Designing an antibody Fv against a bacterial HMA domain-containing protein

Target sequence: MSEIEFYVPAMHCAHCIHTIKMELHELNGVRAVEADLSSKKVRVQYEAPATPESIEKLLVEINYPPQKA

Starting Fv, with heavy chain (HC) and light chain (LC) each numbered sequentially: VH: EVQLVQSGAEVKKPGASVKVSCKASGYTITDDYIHWVRQAPGQGLEWIGGIFPGYGYSKYRQKFQGRVTMTADTSTSTVYMELSSLRSEDTAVYYCARLEIFMGKWHPGVGFSVWGQGTLVTVSS VL: DVQVTQSPSSLSASVGDRVTITCRSSQSLYDSSRHLHPSWYLHKPGKAPQLLIYEVSKRASGVPDRFSGSGSGTDFTLTISSLQPEDFATYYCMQILYFTATFGQGTKVEIK

Structure prediction before any mutation:
């Protein structure tokens, strides 16, 4: 089990959290997703076949691109 | 001022390749998307594909898959689109465009807020 | 991919007319797990396209308030309340879903 954290500045509302969690959980291998509006952080617990790259690509595709803080 | 400035017009033979550049200024290209759109004579706008330079992620319209490659050089703030195996129907004006993310009430909004000036690519025998 | 159909393909109008252009997508805004991202563009020969409306009804910076957008479900509308001489152009709707953009075929607005 691996964990990664992203800075997601476009996550600005409760509905944004719902969308991010729902989409990430559709990726095979994603086990848990936690999101915090105040810090703009999204934390993902995952295992194969999910990878940091596949998680990043999905976030980019749904208009929530992760960025370097 | 946000700007996208493209390379100049090209004349190519069928079967050749073309590489069009799109130099960005006034914003950080690793934070947003650059997409490519073309318009052939007498036709509408056609999406080719896009790139998110921050992660090097690109996605192409299916009909261009295998013929198009989009790359970015973040050190020069420049995105490139290369189209190979050119045919006469690839004659078009090619635009790069920034897909900007806006804050919406329920989710981010998006739109092509800034466009390059266009690059005419002519494919003829 | 989303299929996008625009109507009419062309229209003739006079300065001051109200113009309505419709865009229909194959995916509904009500698709519960996903949101379409509609937008509208103006394009004149020899110029780059210009963003008018994003997210159904939001005007881009500097766009006059005679331009408005509306819609729900699969149907989206661009309205020009009083056509001006500079508004004779081709208009495109565009939908984004999962990074993929799809343009309508365009509506040419010509002087009557």
């Amino acid at each position: 089990m691996s964990e990664i954290e992203f800075y997601v500045p476009a996550m600005h509302c409760a509905h944004c959290i719902h969308t991010i969690k729902m989409e990430l959980h559709e990726l095979n291998g994603v086990r848990a997703v936690e999101a915090d509006l105040s810090s703009k952080k999204v934390r993902v617990q995952y295992e194969a076949p999910a990878t940091p790259e596949s998680i990043e690509k999905l976030l980019v595709e749904i208009n929530y691109p992760p960025q370097k803080a | 001022e946000v700007q996208l400035v493209q390379s100049g017009a090209e004349v190519k033979k069928p079967g050749a390749s073309v590489k069009v550049s799109c130099k960005a200024s006034g914003y950080t290209i690793t934070d947003d998307y650059i997409h490519w759109v073309r318009q052939a004579p007498g036709q509408g706008l056609e999406w080719i594909g896009g790139i998110f330079p921050g992660y090097g992620y690109s996605k192409y319209r299916q009909k261009f898959q295998g013929r198009v490659t989009m790359t970015a050089d973040t050190s020069t703030s420049t995105v490139y689109m290369e189209l190979s195996s050119l045919r006469s129907e690839d004659t078009a004006v090619y635009y790069c465009a920034r897909l900007e993310i806006f804050m919406g009430k329920w989710h981010p909004g998006v739109g092509f807020s800034v466009w390059g000036q266009g690059t005419l690519v002519t494919v003829s025998s | 991919d989303v299929q996008v159909t625009q109507s009419p393909s062309s229209l003739s109008a006079s300065v001051g007319d109200r113009v309505t252009i419709t865009c229909r997508s194959s995916q509904s805004l009500y698709d519960s797990s996903r949101h379409l991202h509609p937008s509208w563009y103006l394009h004149k020969p020899g110029k780059a396209p210009q963003l008018l409306i994003y997210e159904v009804s939001k005007r881009a910076s500097g766009v006059p308030d005679r331009f408005s957008g509306s819609g729900s479900g699969t149907d989206f509308t661009l309205t020009i309340s009083s056509l001006q001489p500079e508004d004779f152009a081709t208009y495109y709707c565009m939908q984004i879903l999962y990074f993929t953009a799809t343009f309508g075929q365009g509506t040419k607005v010509e002087i009557k």

Every structure and change in binding described here is a computer prediction, not a laboratory observation.

Problem: What do HC H107L, P108M and V110Q do to the starting Fv, the first parent sequence?

Solution: The modelled interaction gets much weaker, so the parent sequence stays. In the parent, HC P108 rests against target Y64, HC V110 meets target N63, and HC H107 grazes target H12, C13, C16 and Y64. The new design cannot be placed reliably, leaving the responsible change unknown.

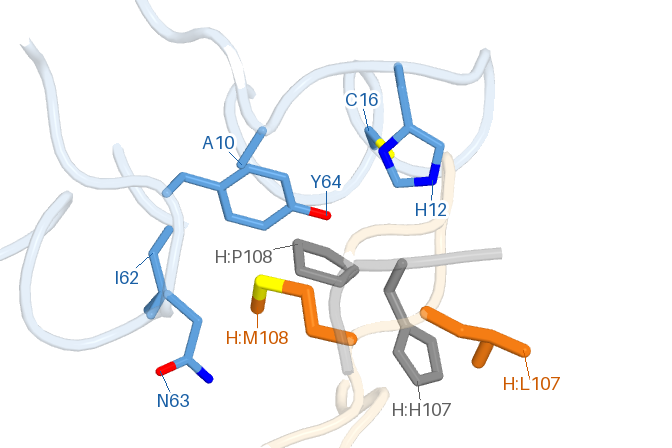
HC P108M and H107L are overlaid on the parent complex near target H12 and Y64, with old side chains gray, new ones orange and target residues blue. Throughout, dashed lines are the polar contacts of just the one model drawn; a bond that most other predictions lack is treated as absent in the text.

Problem: How does a design with HC Y55V, M103T and W106Q fare?

Solution: Its modelled interaction is far weaker, with no dependable binding position. In the parent, HC Y55 lies against target E56 and P66, HC M103 covers target A10 and H12, and the HC W106 backbone hydrogen-bonds to target H15. All three replacements are smaller and may leave gaps.

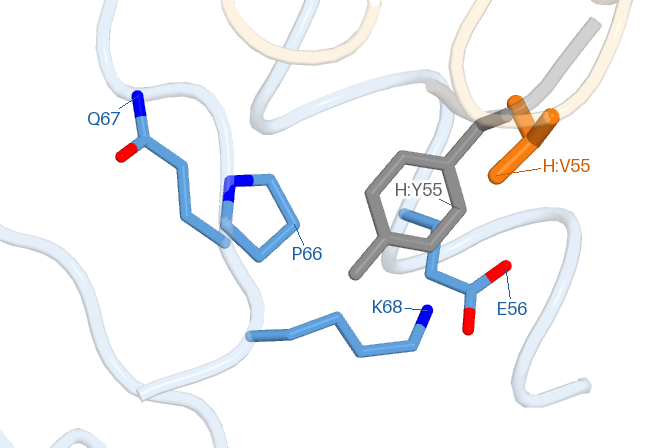
HC Y55V is overlaid on the parent complex beside target E56 and P66.

Problem: What follows from LC Y98L and F99N?

Solution: They greatly weaken the modelled interaction. LC Y98 hydrogen-bonds to target E23 and contacts I62, while LC F99 lies against target V60 and E61, pairing backbones with E61. The new contacts are uncertain, but losing two rings and a hydroxyl plausibly loosens this patch.

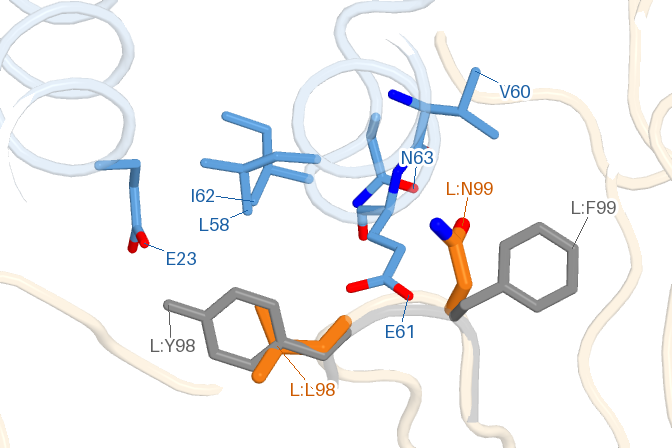
LC Y98L and F99N are superimposed on the parent complex near target E23, E61 and I62.

Problem: Do HC Y55L and H107D with LC Y98D help or hurt?

Solution: The modelled interaction becomes much weaker, and no clear arrangement emerges. Both contacting tyrosines are gone, along with the lightly engaged histidine. Aspartate at LC 98 might also repel target E23, the tyrosine's former hydrogen-bond partner.

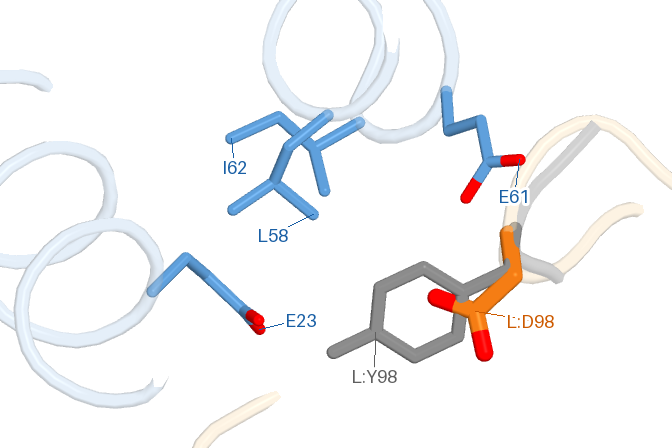
LC Y98D is overlaid on the parent complex near target E23 and I62.

Problem: What happens with HC F52E, Y57F and P108E?

Solution: A much weaker modelled interaction results, without a trustworthy structure. Glutamates replace residues touching target V60, P65 and Y64, where burying charge is probably costly. Phenylalanine at HC 57 also lacks the hydroxyl for the parent's hydrogen bond to target E61.

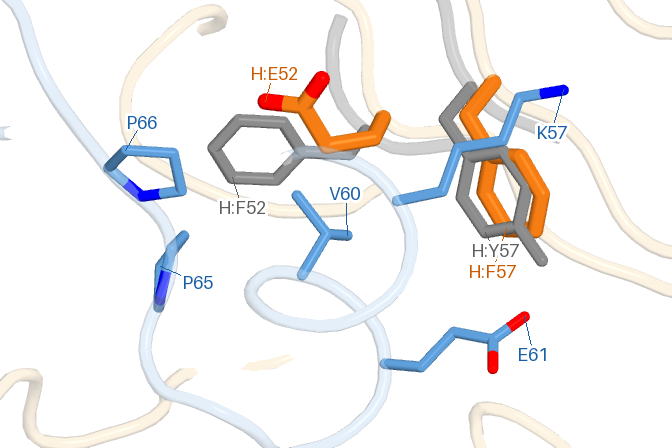
HC Y57F and F52E are superimposed on the parent complex around target V60, E61 and P65.

Problem: How do HC Y33I, Y55K and P108M affect the design?

Solution: The modelled interaction weakens sharply. HC Y33 ordinarily contacts target V60 and P65 and hydrogen-bonds to the V60 backbone, a bond isoleucine's side chain cannot make. The other changes may disturb packing at target P66 and Y64, though the new geometry is unresolved.

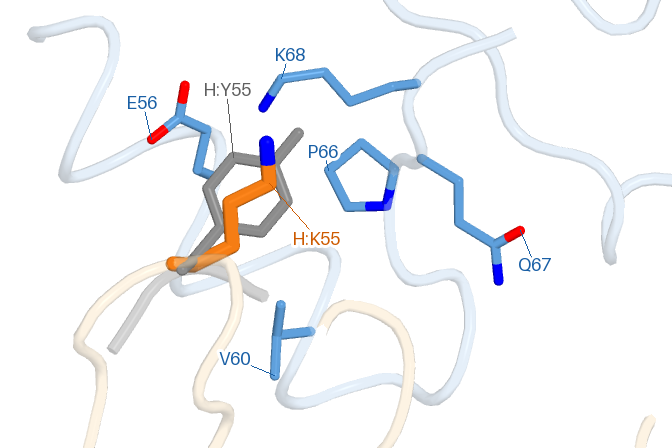
HC Y55K is overlaid on the parent complex near target E56, P66 and K68.

Problem: What is the effect of HC I101D and M103L with LC S33A?

Solution: This design has a far weaker modelled interaction and no reliable placement. In the parent, HC I101 touches target P65, HC M103 meets target A10 and H12, and LC S33 meets target M22. A charge beside the nonpolar proline is one possible cause.

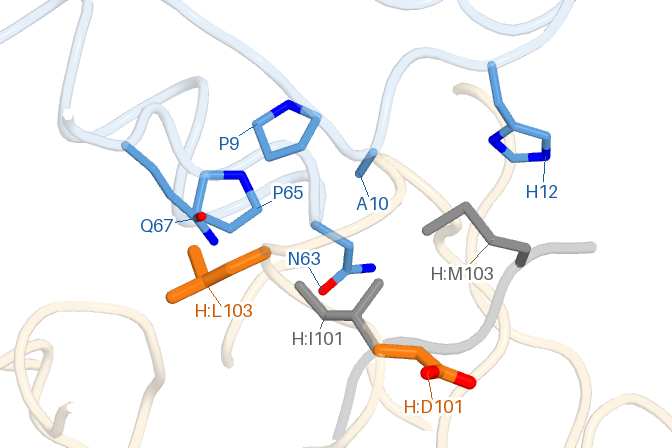
HC M103L and I101D are superimposed on the parent complex near target A10, H12 and P65.

Problem: Where do HC F52Y and W106D lead?

Solution: The modelled interaction gets stronger, and this design becomes the parent sequence. HC Y52 keeps the ring contacts with target V60 and P65 and adds a hydrogen bond to the target P66 backbone. HC D106 loses the backbone bond to target H15 and only brushes C13, H15 and C16. The added hydroxyl may explain the gain, but neither change is tested alone.

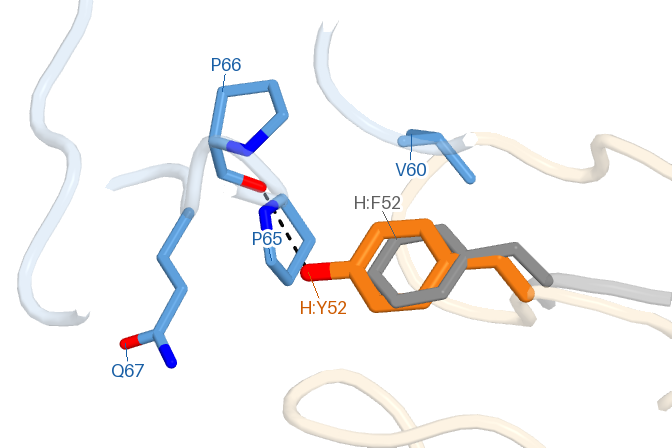
HC F52Y is shown with target V60, P65 and P66.

Problem: What comes of adding HC Y57V, G104L and P108I?

Solution: Together they strengthen the modelled interaction and are carried into the parent sequence. HC V57 still touches target K57 and V60 but gives up E61. HC L104 retains the backbone bond to target H12, while HC I108 keeps target Y64 but no longer presses against H12.

Elsewhere, the HC G54 backbone gains a hydrogen bond to target K68, and HC Y55 gains contact with target V60 and a bond to the P66 backbone. HC Y52 loses its own bond there, HC K59 its salt bridge to target E61, and HC D31 its packing against target Q67. The benefit may therefore come from the interface settling differently.

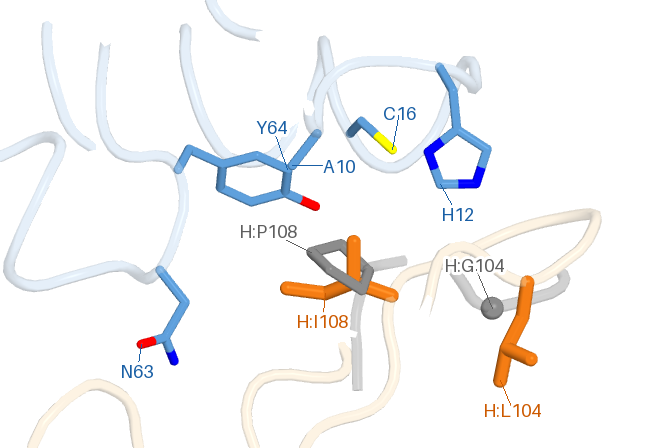
HC P108I and G104L appear beside target H12 and Y64.

Problem: How does this parent sequence respond to HC Y52W, L104R and I108L?

Solution: The modelled interaction gets much weaker, and the changes are dropped. Tryptophan may crowd target V60 and P65, leucine may fit target Y64 differently, and arginine adds charge where the binder backbone meets target H12. Without a dependable structure, these remain guesses.

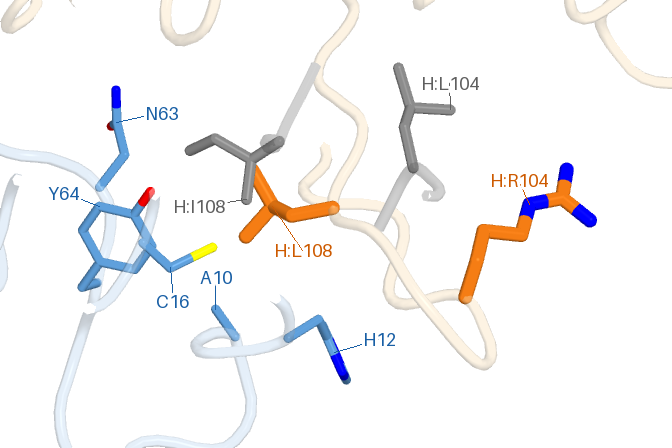
HC I108L and L104R are shown near target H12, N63 and Y64.

Problem: What do HC Y33L and Y55F with LC R34I produce?

Solution: They yield a far weaker modelled interaction of uncertain geometry. The two tyrosines lose the hydroxyls that bond to the backbones of target V60 and P66, a plausible cost. LC R34 touches target H15 in the parent, so its replacement may contribute.

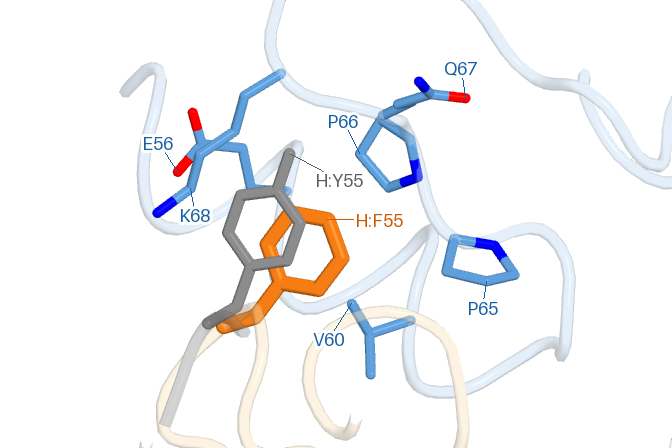
HC Y55F is overlaid on the parent complex beside target V60, P66 and K68.

Problem: What if HC Y33L is paired with HC Y55R?

Solution: The modelled interaction is much weaker. The Fv docks differently: HC L33 only skims target H18, and HC R55 hydrogen-bonds to the target I62 backbone. This suggests that the tyrosine pair helps anchor the parent around target V60, P65 and P66.

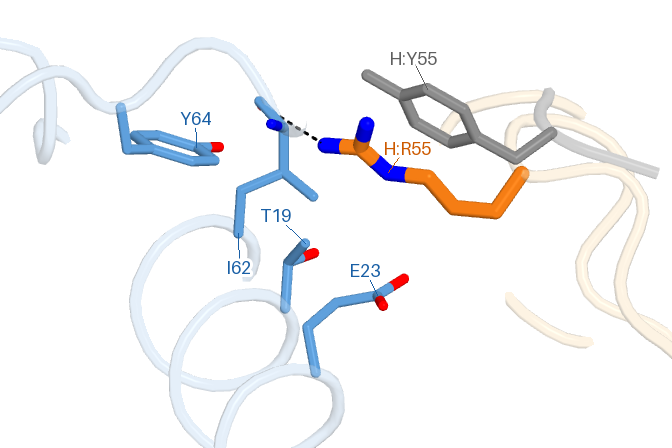
HC Y55R appears near target E23, I62 and Y64, with the parent binder superimposed on this design's complex.

Problem: How do HC K105R and I108W with LC S33T turn out?

Solution: They make the modelled interaction far weaker. HC W108 keeps contact with target Y64, hydrogen-bonds to it and reaches H12 and N63, while the other changed positions remain marginal. HC Y33 gains target N63 and LC Y98 gains target T19, but HC I101 loses target N63 and P65. That loss may matter, though the contacts do not clearly explain so large a decline.

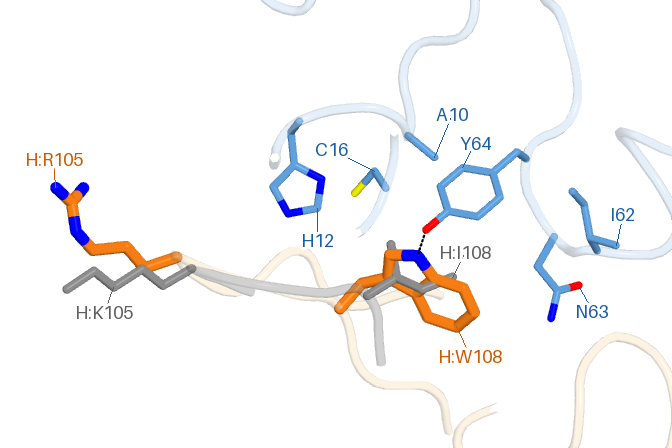
HC I108W and K105R are shown with target H12, N63 and Y64.

Problem: What results from HC Y55R and I108V with LC S32R?

Solution: The modelled interaction weakens greatly, and the binding position is unclear. Arginine removes the HC 55 ring from target E56, V60, P66 and K68, and valine offers target Y64 less surface; either could hurt. LC S32 has no consistent target contact to lose.

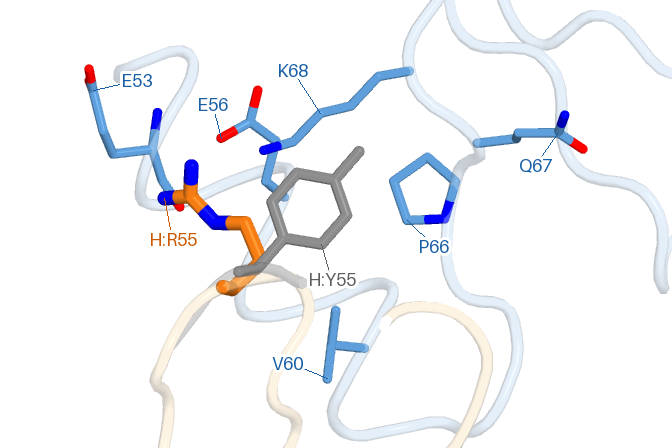
HC Y55R is overlaid on the parent complex near target E56, P66 and K68.

Problem: How does a design carrying HC Y55D, V57Y and L104Q compare with the parent sequence?

Solution: Its modelled interaction is much weaker, with no reliable arrangement. Tyrosine at HC 57 fits earlier parents, and HC 104 bonds to target H12 through its backbone. Suspicion thus falls on HC Y55D, which swaps a ring for a negative charge near target E56, although its effect is not isolated.

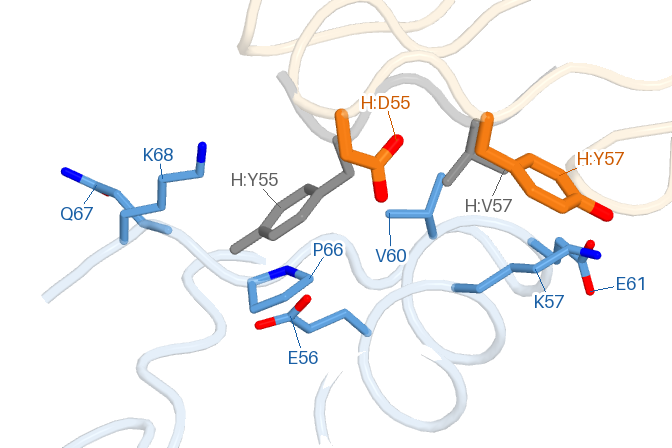
HC Y55D and V57Y are superimposed on the parent complex near target E56, K57 and V60.

The best design combines HC F52Y, Y57V, G104L, W106D and P108I, and its modelled interaction is far stronger than that of the starting Fv.

Final sequence: VH: EVQLVQSGAEVKKPGASVKVSCKASGYTITDDYIHWVRQAPGQGLEWIGGIYPGYGVSKYRQKFQGRVTMTADTSTSTVYMELSSLRSEDTAVYYCARLEIFMLKDHIGVGFSVWGQGTLVTVSS VL: DVQVTQSPSSLSASVGDRVTITCRSSQSLYDSSRHLHPSWYLHKPGKAPQLLIYEVSKRASGVPDRFSGSGSGTDFTLTISSLQPEDFATYYCMQILYFTATFGQGTKVEIK

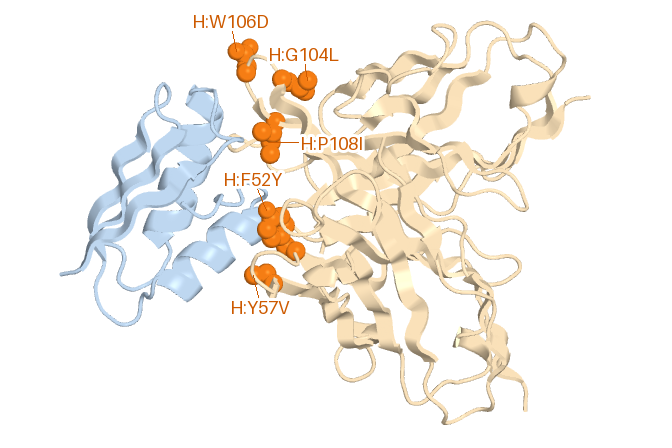
The whole final complex shows the target in pale blue and the binder in pale orange, with side chains that differ from the start as orange spheres.

For this target, the predictions favor tyrosines at HC 33, 52 and 55 around target V60, P65 and P66, where rings supply packing and hydroxyls can reach the backbone. They favor moderately sized nonpolar side chains nearby: HC V57 at target K57 and V60, HC I101 at target N63 and P65, HC M103 at target A10 and H12, and HC I108 at target Y64. Aromatic LC Y98 and F99 cover target E23, E61 and I62, while backbone bonds link HC G54 to target K68 and HC L104 and H107 to target H12.

The predictions disfavor designs that strip the rings from HC 33, 52 or 55 or LC 98 and 99, put charge at nonpolar contacts, or place tryptophan at HC 52 or 108. Because every design carries several changes, these preferences are firmer for combinations than for any single residue.